# Refining a nanobody against a mosquito lipid-recognition protein

The target is an MD-2-related lipid-recognition domain-containing protein from the Culex pipiens complex.

Target sequence: MVKLRTFFITFWIFCLCKTNYAKFVFNFDLEDNFKQCEDGIPMPALNMSTLKFSELDDSSMQVTGKVIFEDNYPPPIALRLYSLRKMRGAWVPGELSRSDFDVCMKLQIPTEPWYTFTKHFQQKRCPFRKGHEEILPDVPYQDLGLGLPADFAGEWKIFLEIIVNRNGRKVKECLTIPTTILEV

Starting nanobody: QVQLQESGGGLVQPGGSLRLSCAASGLIDDIVFMGWFRQAPGKEREFVAMIFWSGSSADYADSVKGRFTISRDNGKNTVYLQMDSLKPEDTAVYYCAAVSPPGGGFINIGVKYSWGQGTQVTVSS

Computed backbone of the complex, before any changes:
Amino acid sequence: MVKLRTFFITFWIFCLCKTNYAKFVFNFDLEDNFKQCEDGIPMPALNMSTLKFSELDDSSMQVTGKVIFEDNYPPPIALRLYSLRKMRGAWVPGELSRSDFDVCMKLQIPTEPWYTFTKHFQQKRCPFRKGHEEILPDVPYQDLGLGLPADFAGEWKIFLEIIVNRNGRKVKECLTIPTTILEV
Amino acid sequence: QVQLQESGGGLVQPGGSLRLSCAASGLIDDIVFMGWFRQAPGKEREFVAMIFWSGSSADYADSVKGRFTISRDNGKNTVYLQMDSLKPEDTAVYYCAAVSPPGGGFINIGVKYSWGQGTQVTVSS
């Protein structure tokens, strides 16, 4: 009994050490939620001006408001995500990155980071046409389904490039999301 | 693949200047950042400067702010590091680096740099 309990406790502690990661929450900057990218690339044709981000509790945030599509978003919708993080007084390339050639097929996949928000969409599939509206009804969020190391806490800039074909032309749009990753 | 070739290193006296160049070739359309890192003997590789691939904006380590300038020619796939007011503590191998977001549909953990071979900068009297 004693040797067996000691073995399980030691094994459990060892397993925890091998799988340790921080819990975190993305705290989007309320004053500069969505900004133009540094390259002068046009912002997405999405009106997010009514979105309000607020703290829900110590470990989560919430967003409420409306997203209005001000131009067409037909498939394929390509997405490129990359980041900067602030380290030792400088903005350096960050560890968060991703590239997808068509996110339309993945909008409702629960393991995707955008699913936290897109699960509330009335329209589940592309295309999204000019004038379409979606409501975010006090949507809670924290880690967006990501498990990150504790040393990822700090100040970040997330860059989202959206690439769509409109009227036979490839159009690139880009959005900067200043954010703080808070360890909880 | 992105391939990087550095040039412009050398020996210079304190207070002098050098200009490093880094030419990028291969799959350059996916590059989002380029930059410079350096490694002094017995030390870890450290950040020096980075620039958006467009050339629009740059940032620097505190130890080089005001002395070093990173730039890119809009019509060329070359990034430059102008190093002025050089000090003995700037002695290092300087590595060019490029960052491209990998595909595959998952959030990646870890920055995937493409590295050059390095160029030696020596500042001594």

The site centres on the target's strands and loops from Arg80 to Asp100, with Glu38, Leu146, Phe152 and Phe159 nearby. Numbering is sequential along each chain, not by an antibody scheme.

All structures and effects here come from computational prediction, not measurement. Each round changes the incumbent, the best design so far.

## Round 1

The changes are Phe52Tyr, Val99Phe and Gly104His. Phe52, in CDR2, rests against target Glu38, Leu84 and Phe159. In CDR3, Val99 meets target Pro93 and Gly104 grazes target Ser99.

The variant ranks far lower and is discarded. It cannot be placed reliably, so contacts offer no explanation, though three larger side chains may crowd the interface.

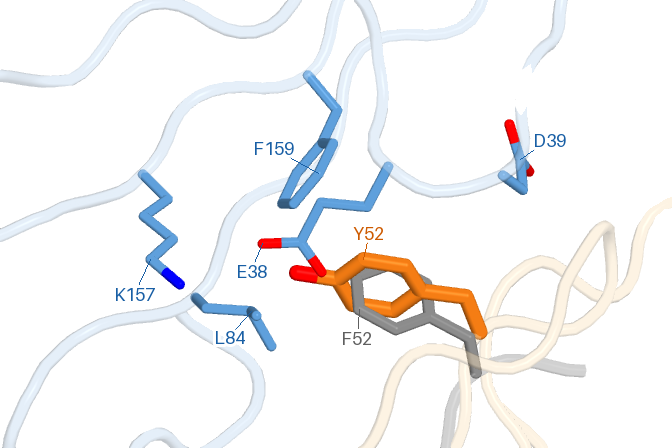
Phe52Tyr near target Glu38, Leu84 and Phe159, with the old side chain gray, the new orange and the target blue. Each close-up shows one of several predicted models, with close polar atoms joined by dashes; the description keeps to bonds found in a majority of the models.

## Round 2

Val32Ile, Asn108Val and Ile109Trp come next. Val32 touches target Tyr82, Asn108 hydrogen-bonds to the target's Ser97 backbone, and Ile109 lies against target Phe152.

The predicted effect is strongly negative, and the starting design stays. No trustworthy pose emerges. Valine cannot make asparagine's side-chain hydrogen bond, and tryptophan may be too bulky.

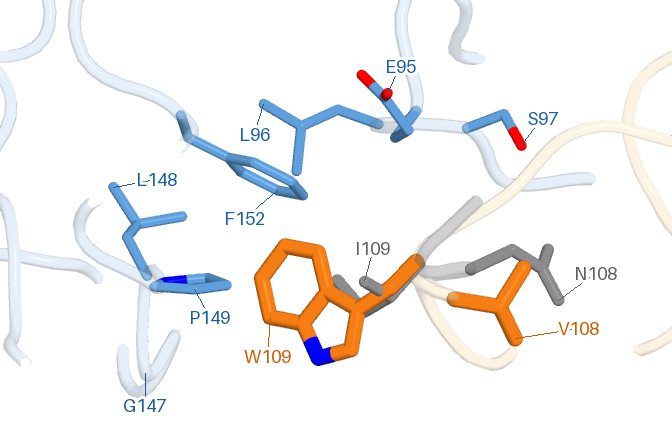
Ile109Trp and Asn108Val near target Ser97 and Phe152.

## Round 3

This round combines Gly105Ser, Ile109Val and Val111Ile. Gly105's backbone bonds to target Arg98, Ile109 meets target Phe152, and Val111 covers target Pro93 through Glu95.

The design ranks higher and becomes the incumbent. The changed residues make little contact, but binder Phe106 gains packing against target Leu81 and Arg98 and a backbone bond with Ser97. The benefit probably comes from the loop resettling.

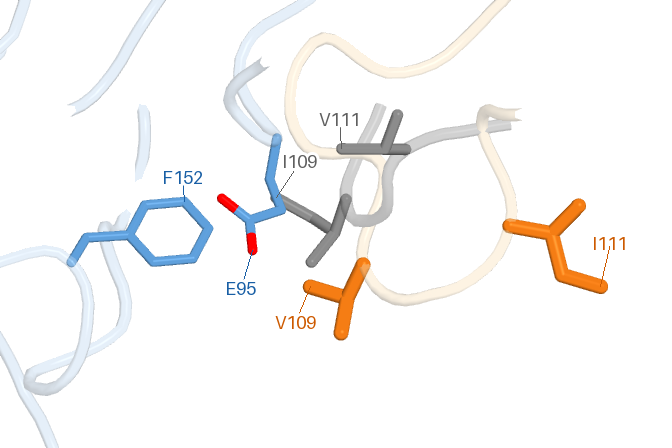
Val111Ile and Ile109Val near target Glu95 and Phe152, with the old binder overlaid on the new pose.

## Round 4

Phe106Gly is paired with Ile107Tyr. Phe106 sits among target Leu81, Arg98, Pro113, Trp114 and Leu146, while Ile107 touches target Leu148 and Phe152.

The predicted effect is positive, and both changes carry forward. Gly106's backbone bonds to target Arg98 and Glu112. Tyr107 lies across target Glu112, Pro113 and Leu144 through Leu146, bonding to the Leu144 backbone. Removing one ring may let its neighbour take over part of that surface.

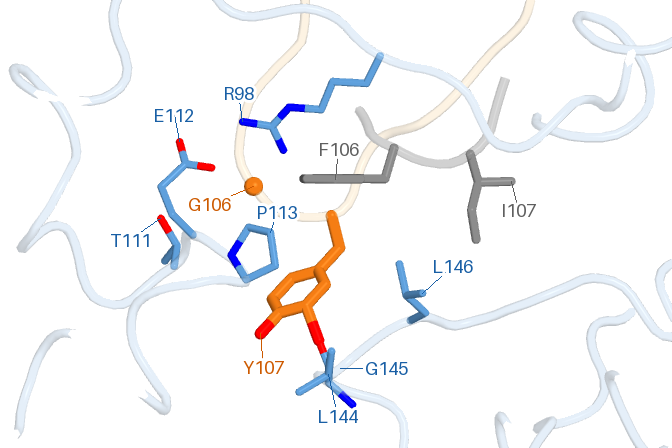
Ile107Tyr and Phe106Gly near target Arg98, Glu112 and Leu146, with the old binder overlaid.

## Round 5

The changes are Asp59Thr and Ile111Asp. Asp59 touches target Trp91 and bonds to its backbone; in this incumbent, Ile111 covers target Pro93 through Glu95.

This pair ranks lower and is dropped. Thr59 keeps the Trp91 contacts, but Asp111 loses its hold, and bonds to target Arg80 and Glu38 disappear elsewhere. A carboxylate probably suits the surface beside Glu95 poorly.

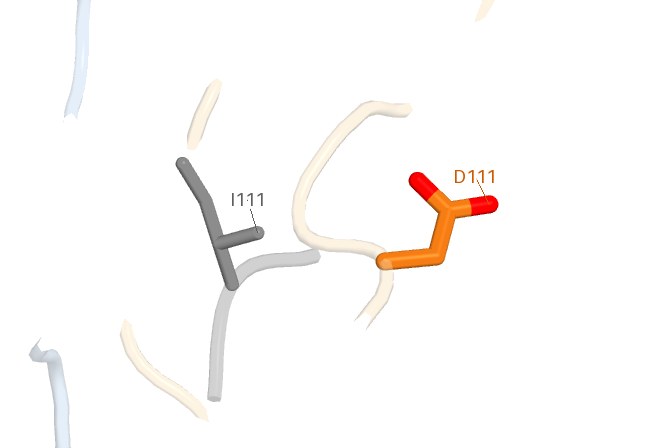
Ile111Asp with the old binder overlaid and no target residue close enough to draw.

## Round 6

Asp29Ile, Ser57Tyr and Gly104Trp span all three CDRs. Asp29's backbone bonds to target Arg80, Ser57 to target Glu38, and Gly104's backbone to target Ser99 and Lys106.

The result ranks far lower and is rejected. Its placement is uncertain; large side chains may not fit these close polar contacts.

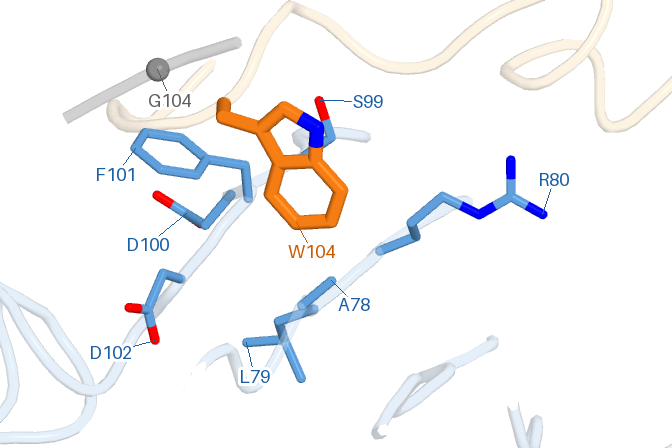
Gly104Trp laid onto the earlier pose, near target Arg80, Ser99 and Asp100.

## Round 7

CDR3 receives Pro102Ile, Gly103Pro and Tyr107Ile. Pro102's backbone bonds to target Ser99, which Gly103 only brushes. Tyr107 covers the target patch around Pro113 and Leu146.

Ranking higher, this design takes over as incumbent. Ile102's backbone bonds to target Ser97 and Ser99, and Ile107 nestles among target Leu81, Leu96, Pro113 and Leu146. Binder Asn108 regains its bonds to Ser97 and binder Val109 reaches target Phe152, although binder Pro101 loses some contacts. Moving the proline may align the loop better with the target strand, but no change is isolated.

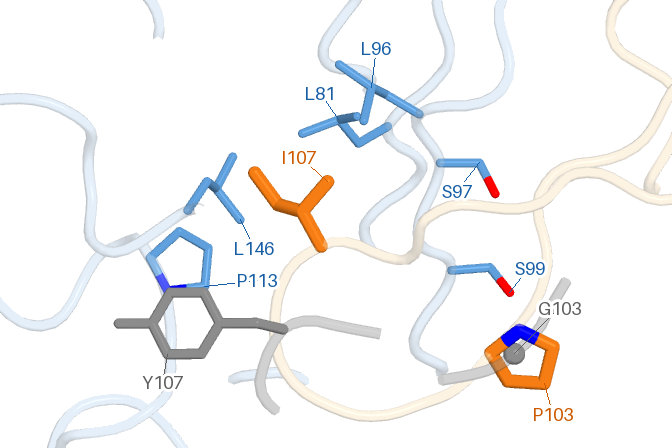
Tyr107Ile and Gly103Pro near target Leu81, Leu96 and Ser99, with the old binder overlaid.

## Round 8

Next are Ser54Tyr, Ser57Gln and Gly104Leu. The serines hydrogen-bond to target Lys172 and Glu38 respectively, and Gly104's backbone to target Arg98.

The predicted effect is negative, so the incumbent stands. Leu104 keeps its backbone bond, but Tyr54 and Gln57 merely skim the target. The lost serine bonds may contribute.

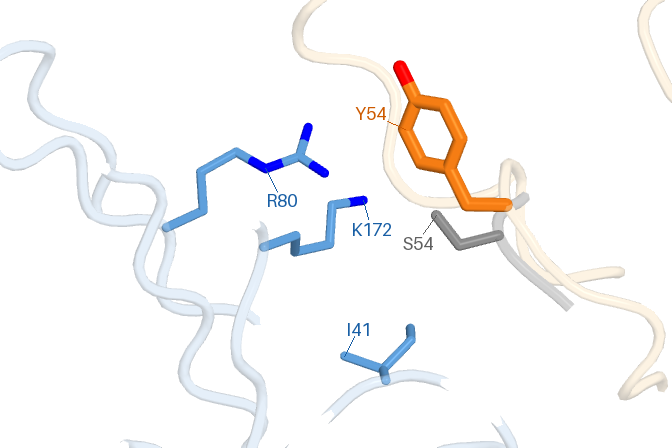
Ser54Tyr near target Ile41, Arg80 and Lys172.

## Round 9

Ser57Arg comes with Ser100Thr. Ser57 bonds to target Glu38 through backbone and side chain, while Ser100 has no lasting contact.

The variant ranks lower and is set aside. Thr100 remains unengaged, and binder Ser54 picks up a bond to Glu38. Arg57 lands near target Lys157, suggesting repulsion between positive charges.

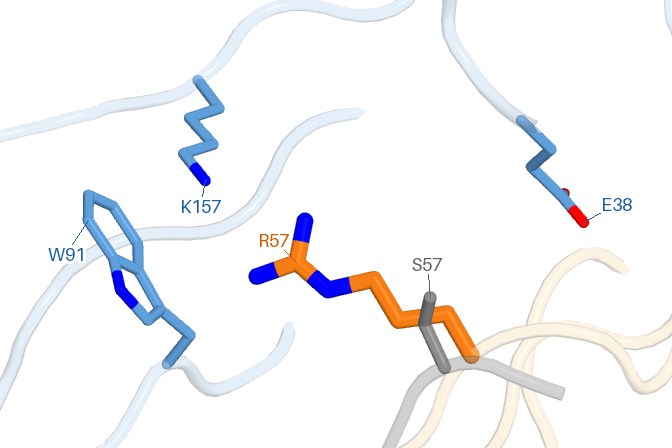
Ser57Arg near target Glu38, Trp91 and Lys157.

## Round 10

Here Ser57Arg joins Phe33Leu and Val99Pro. Ser57 bonds to target Glu38, Phe33 spans target Tyr82 through Leu84 and Pro93, and Val99 also touches Pro93.

The combination ranks lower and is not kept. Pro99 preserves its contact, but Arg57 again approaches target Lys157, and Leu33 scarcely reaches the surface. Leucine probably cannot fill the ring's space.

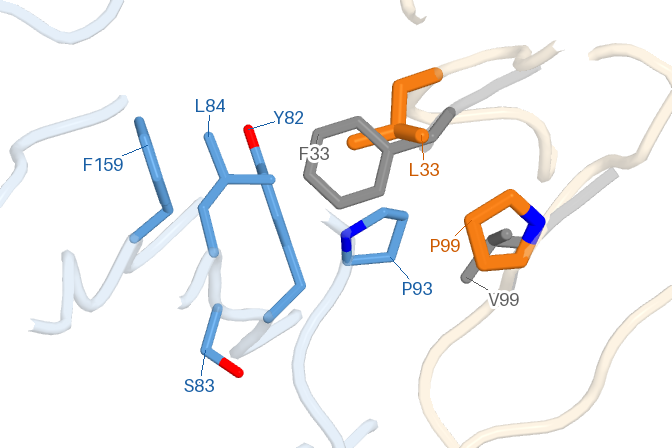
Phe33Leu and Val99Pro near target Tyr82, Leu84 and Pro93.

## Round 11

The changes are Phe52Tyr, Gly110Asn and Tyr113Asp. Phe52 contacts target Glu38, Leu84 and Phe159. Gly110's backbone bonds to target Glu95 and Ser97, and Tyr113 grazes target Pro93.

A strongly negative predicted effect leaves the incumbent in place. Tyr52 loses Leu84, Asn110 loses Ser97, and Asp113 makes no stable contact. The added hydroxyl may displace the ring at 52, though the other changes could matter as much.

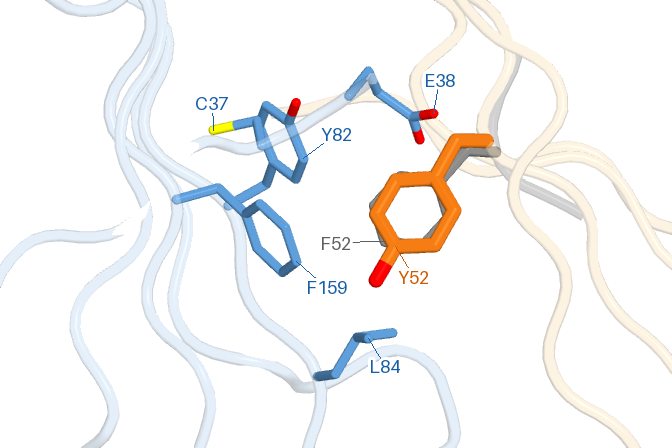
Phe52Tyr near target Glu38, Leu84 and Phe159.

## Round 12

Gly55Arg and Asp59Ala alter CDR2. Gly55 brushes target Glu38, while Asp59 touches target Ala90 and bonds to the Trp91 backbone.

The pair ranks lower and is dropped. Arg55 gains a salt bridge with target Glu161 and a hydrogen bond to target Tyr82, but Ala59 cannot bond to Trp91. That loss may outweigh the gains.

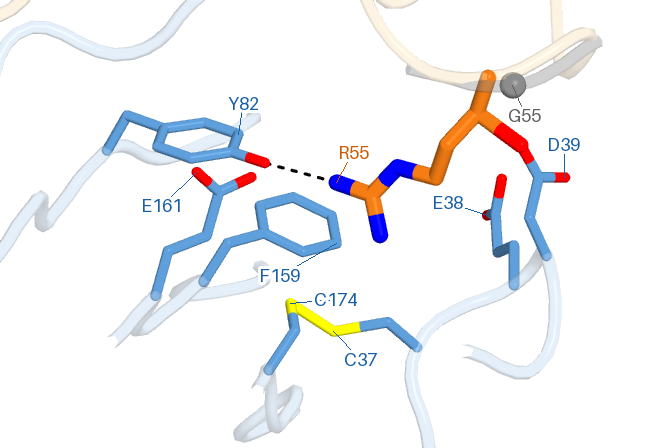
Gly55Arg near target Tyr82 and Glu161.

## Round 13

Ser56Thr and Ser57Lys replace serines that both hydrogen-bond to target Glu38.

The ranking is essentially unchanged, and the incumbent stays. Thr56 disengages, while Lys57 lies against Glu38. These hydrogen bonds thus seem replaceable, and positive charge alone probably does not explain the Arg57 results.

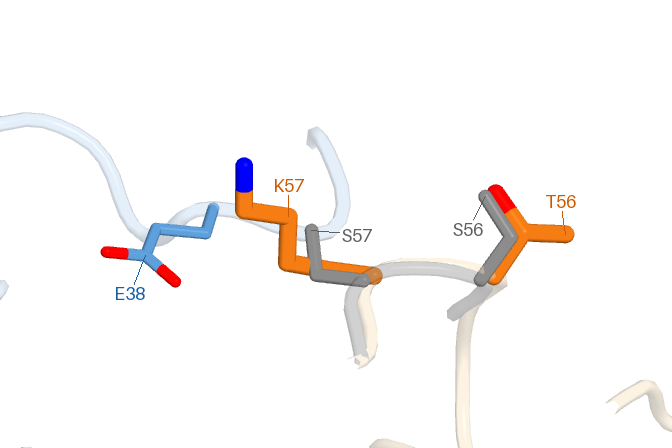
Ser57Lys and Ser56Thr beside target Glu38.

## Round 14

This round tries Asp59Gln, Gly104Pro and Val109Ala. Asp59 bonds to target Trp91, Gly104's backbone bonds to target Arg98, and Val109 touches target Phe152.

The design ranks far lower and is discarded. Gln59 and Pro104 still touch the target but lose their hydrogen bonds, as does binder Gly106, and Ala109 falls short of Phe152. Proline, rigid and lacking a backbone NH, may distort the loop.

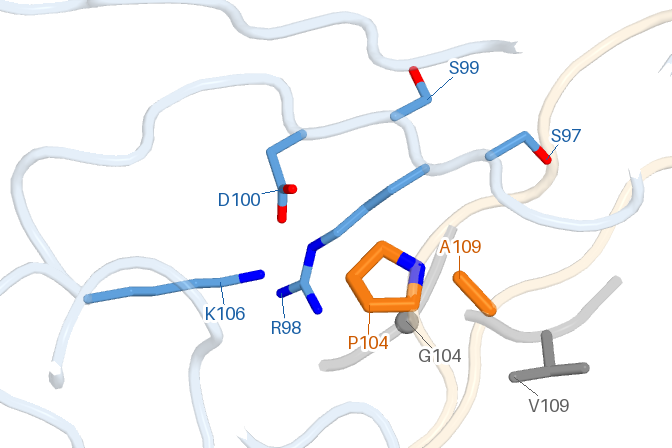
Val109Ala and Gly104Pro near target Ser97, Arg98 and Asp100, with the old binder overlaid.

## Round 15

Asp29His accompanies Gly55Pro. Asp29's backbone bonds to target Arg80, and Gly55 lightly touches target Glu38.

The predicted effect is negative; neither is retained. His29 keeps the bond and Pro55 meets target Cys37, Glu38 and Phe159, but binder Ser57 loses a bond to Glu38. As in round 12, the turn may miss glycine's flexibility.

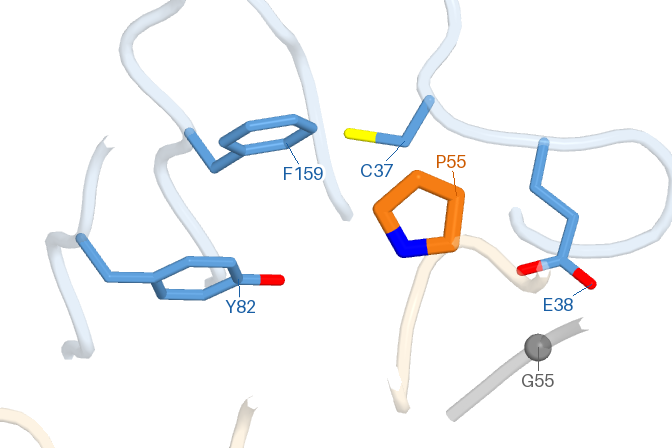
Gly55Pro near target Cys37, Glu38 and Phe159, with the old binder overlaid.

## Round 16

The changes are Pro101Trp, Pro103Met and Ser105Gly. Pro101 rests on target Arg80 and Ser99. Pro103 grazes target Ser99, and Ser105 skims target Arg98, Thr111 and Glu112.

This variant ranks far lower, so the incumbent holds. No dependable pose is available, but removing two prolines and adding a glycine may leave CDR3 too flexible.

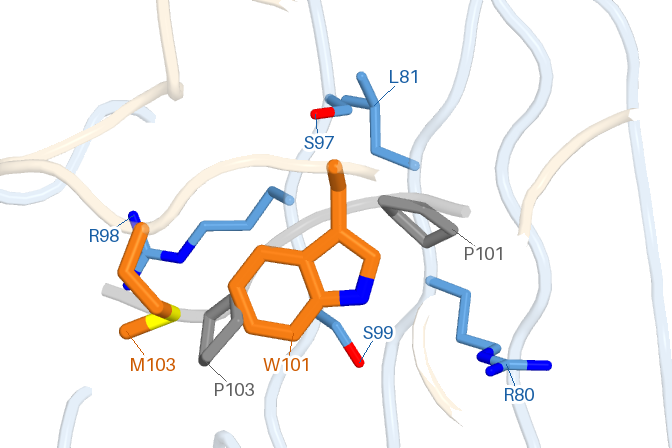
Pro101Trp and Pro103Met near target Arg80 and Ser99.

## Round 17

Val32Leu, Phe52Tyr and Ser56Asp come together. Val32 meets target Tyr82, Phe52 contacts target Glu38, Leu84 and Phe159, and Ser56's backbone bonds to Glu38.

The predicted effect is strongly negative, and the changes are dropped. The pose is too uncertain to interpret, though Asp56 could repel target Glu38, and every variant carrying Tyr52 ranks far lower.

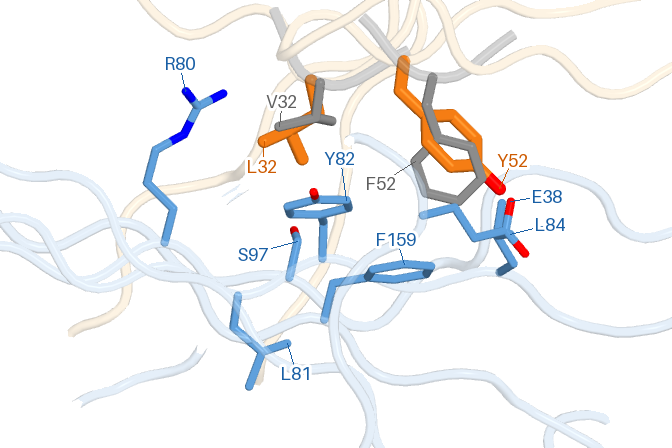
Phe52Tyr and Val32Leu near target Tyr82, Leu84 and Phe159.

## What the target favors

The best design comes from round 7: QVQLQESGGGLVQPGGSLRLSCAASGLIDDIVFMGWFRQAPGKEREFVAMIFWSGSSADYADSVKGRFTISRDNGKNTVYLQMDSLKPEDTAVYYCAAVSPIPGSGINVGIKYSWGQGTQVTVSS

It ranks far higher than the start, with a confidently predicted interface. It carries Pro102Ile, Gly103Pro, Gly105Ser, Phe106Gly, Ile109Val and Val111Ile, all in CDR3; position 107 has returned to isoleucine.

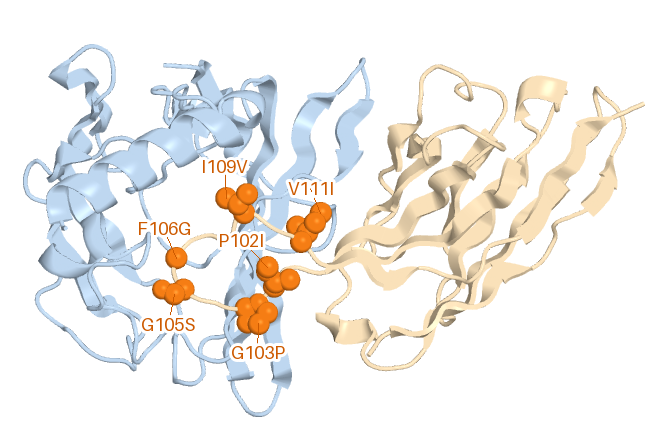
The final complex, target pale blue and binder pale orange, with side chains that differ from the start as orange spheres.

The predictions favor a CDR3 whose backbone hydrogen-bonds along target Glu95 and Ser97 through Ser99, helped by binder Asn108's side chain. Branched aliphatic residues supply packing: Ile107 among the target's leucines, Val109 on target Phe152 and Ile111 on target Pro93.

Elsewhere they favor binder Phe33 and Phe52 around target Leu84, framework Phe47 on target Ala90 and Val92, binder Asp59 at the target's Trp91 backbone, and small CDR2 residues near target Glu38, although Thr56 with Lys57 is tolerated.

They disfavor binders with Tyr52, Arg57 or Asp111, or with Gly55, Asp59 or Gly104 replaced. Because changes always come in groups, each of these single-position preferences remains an inference.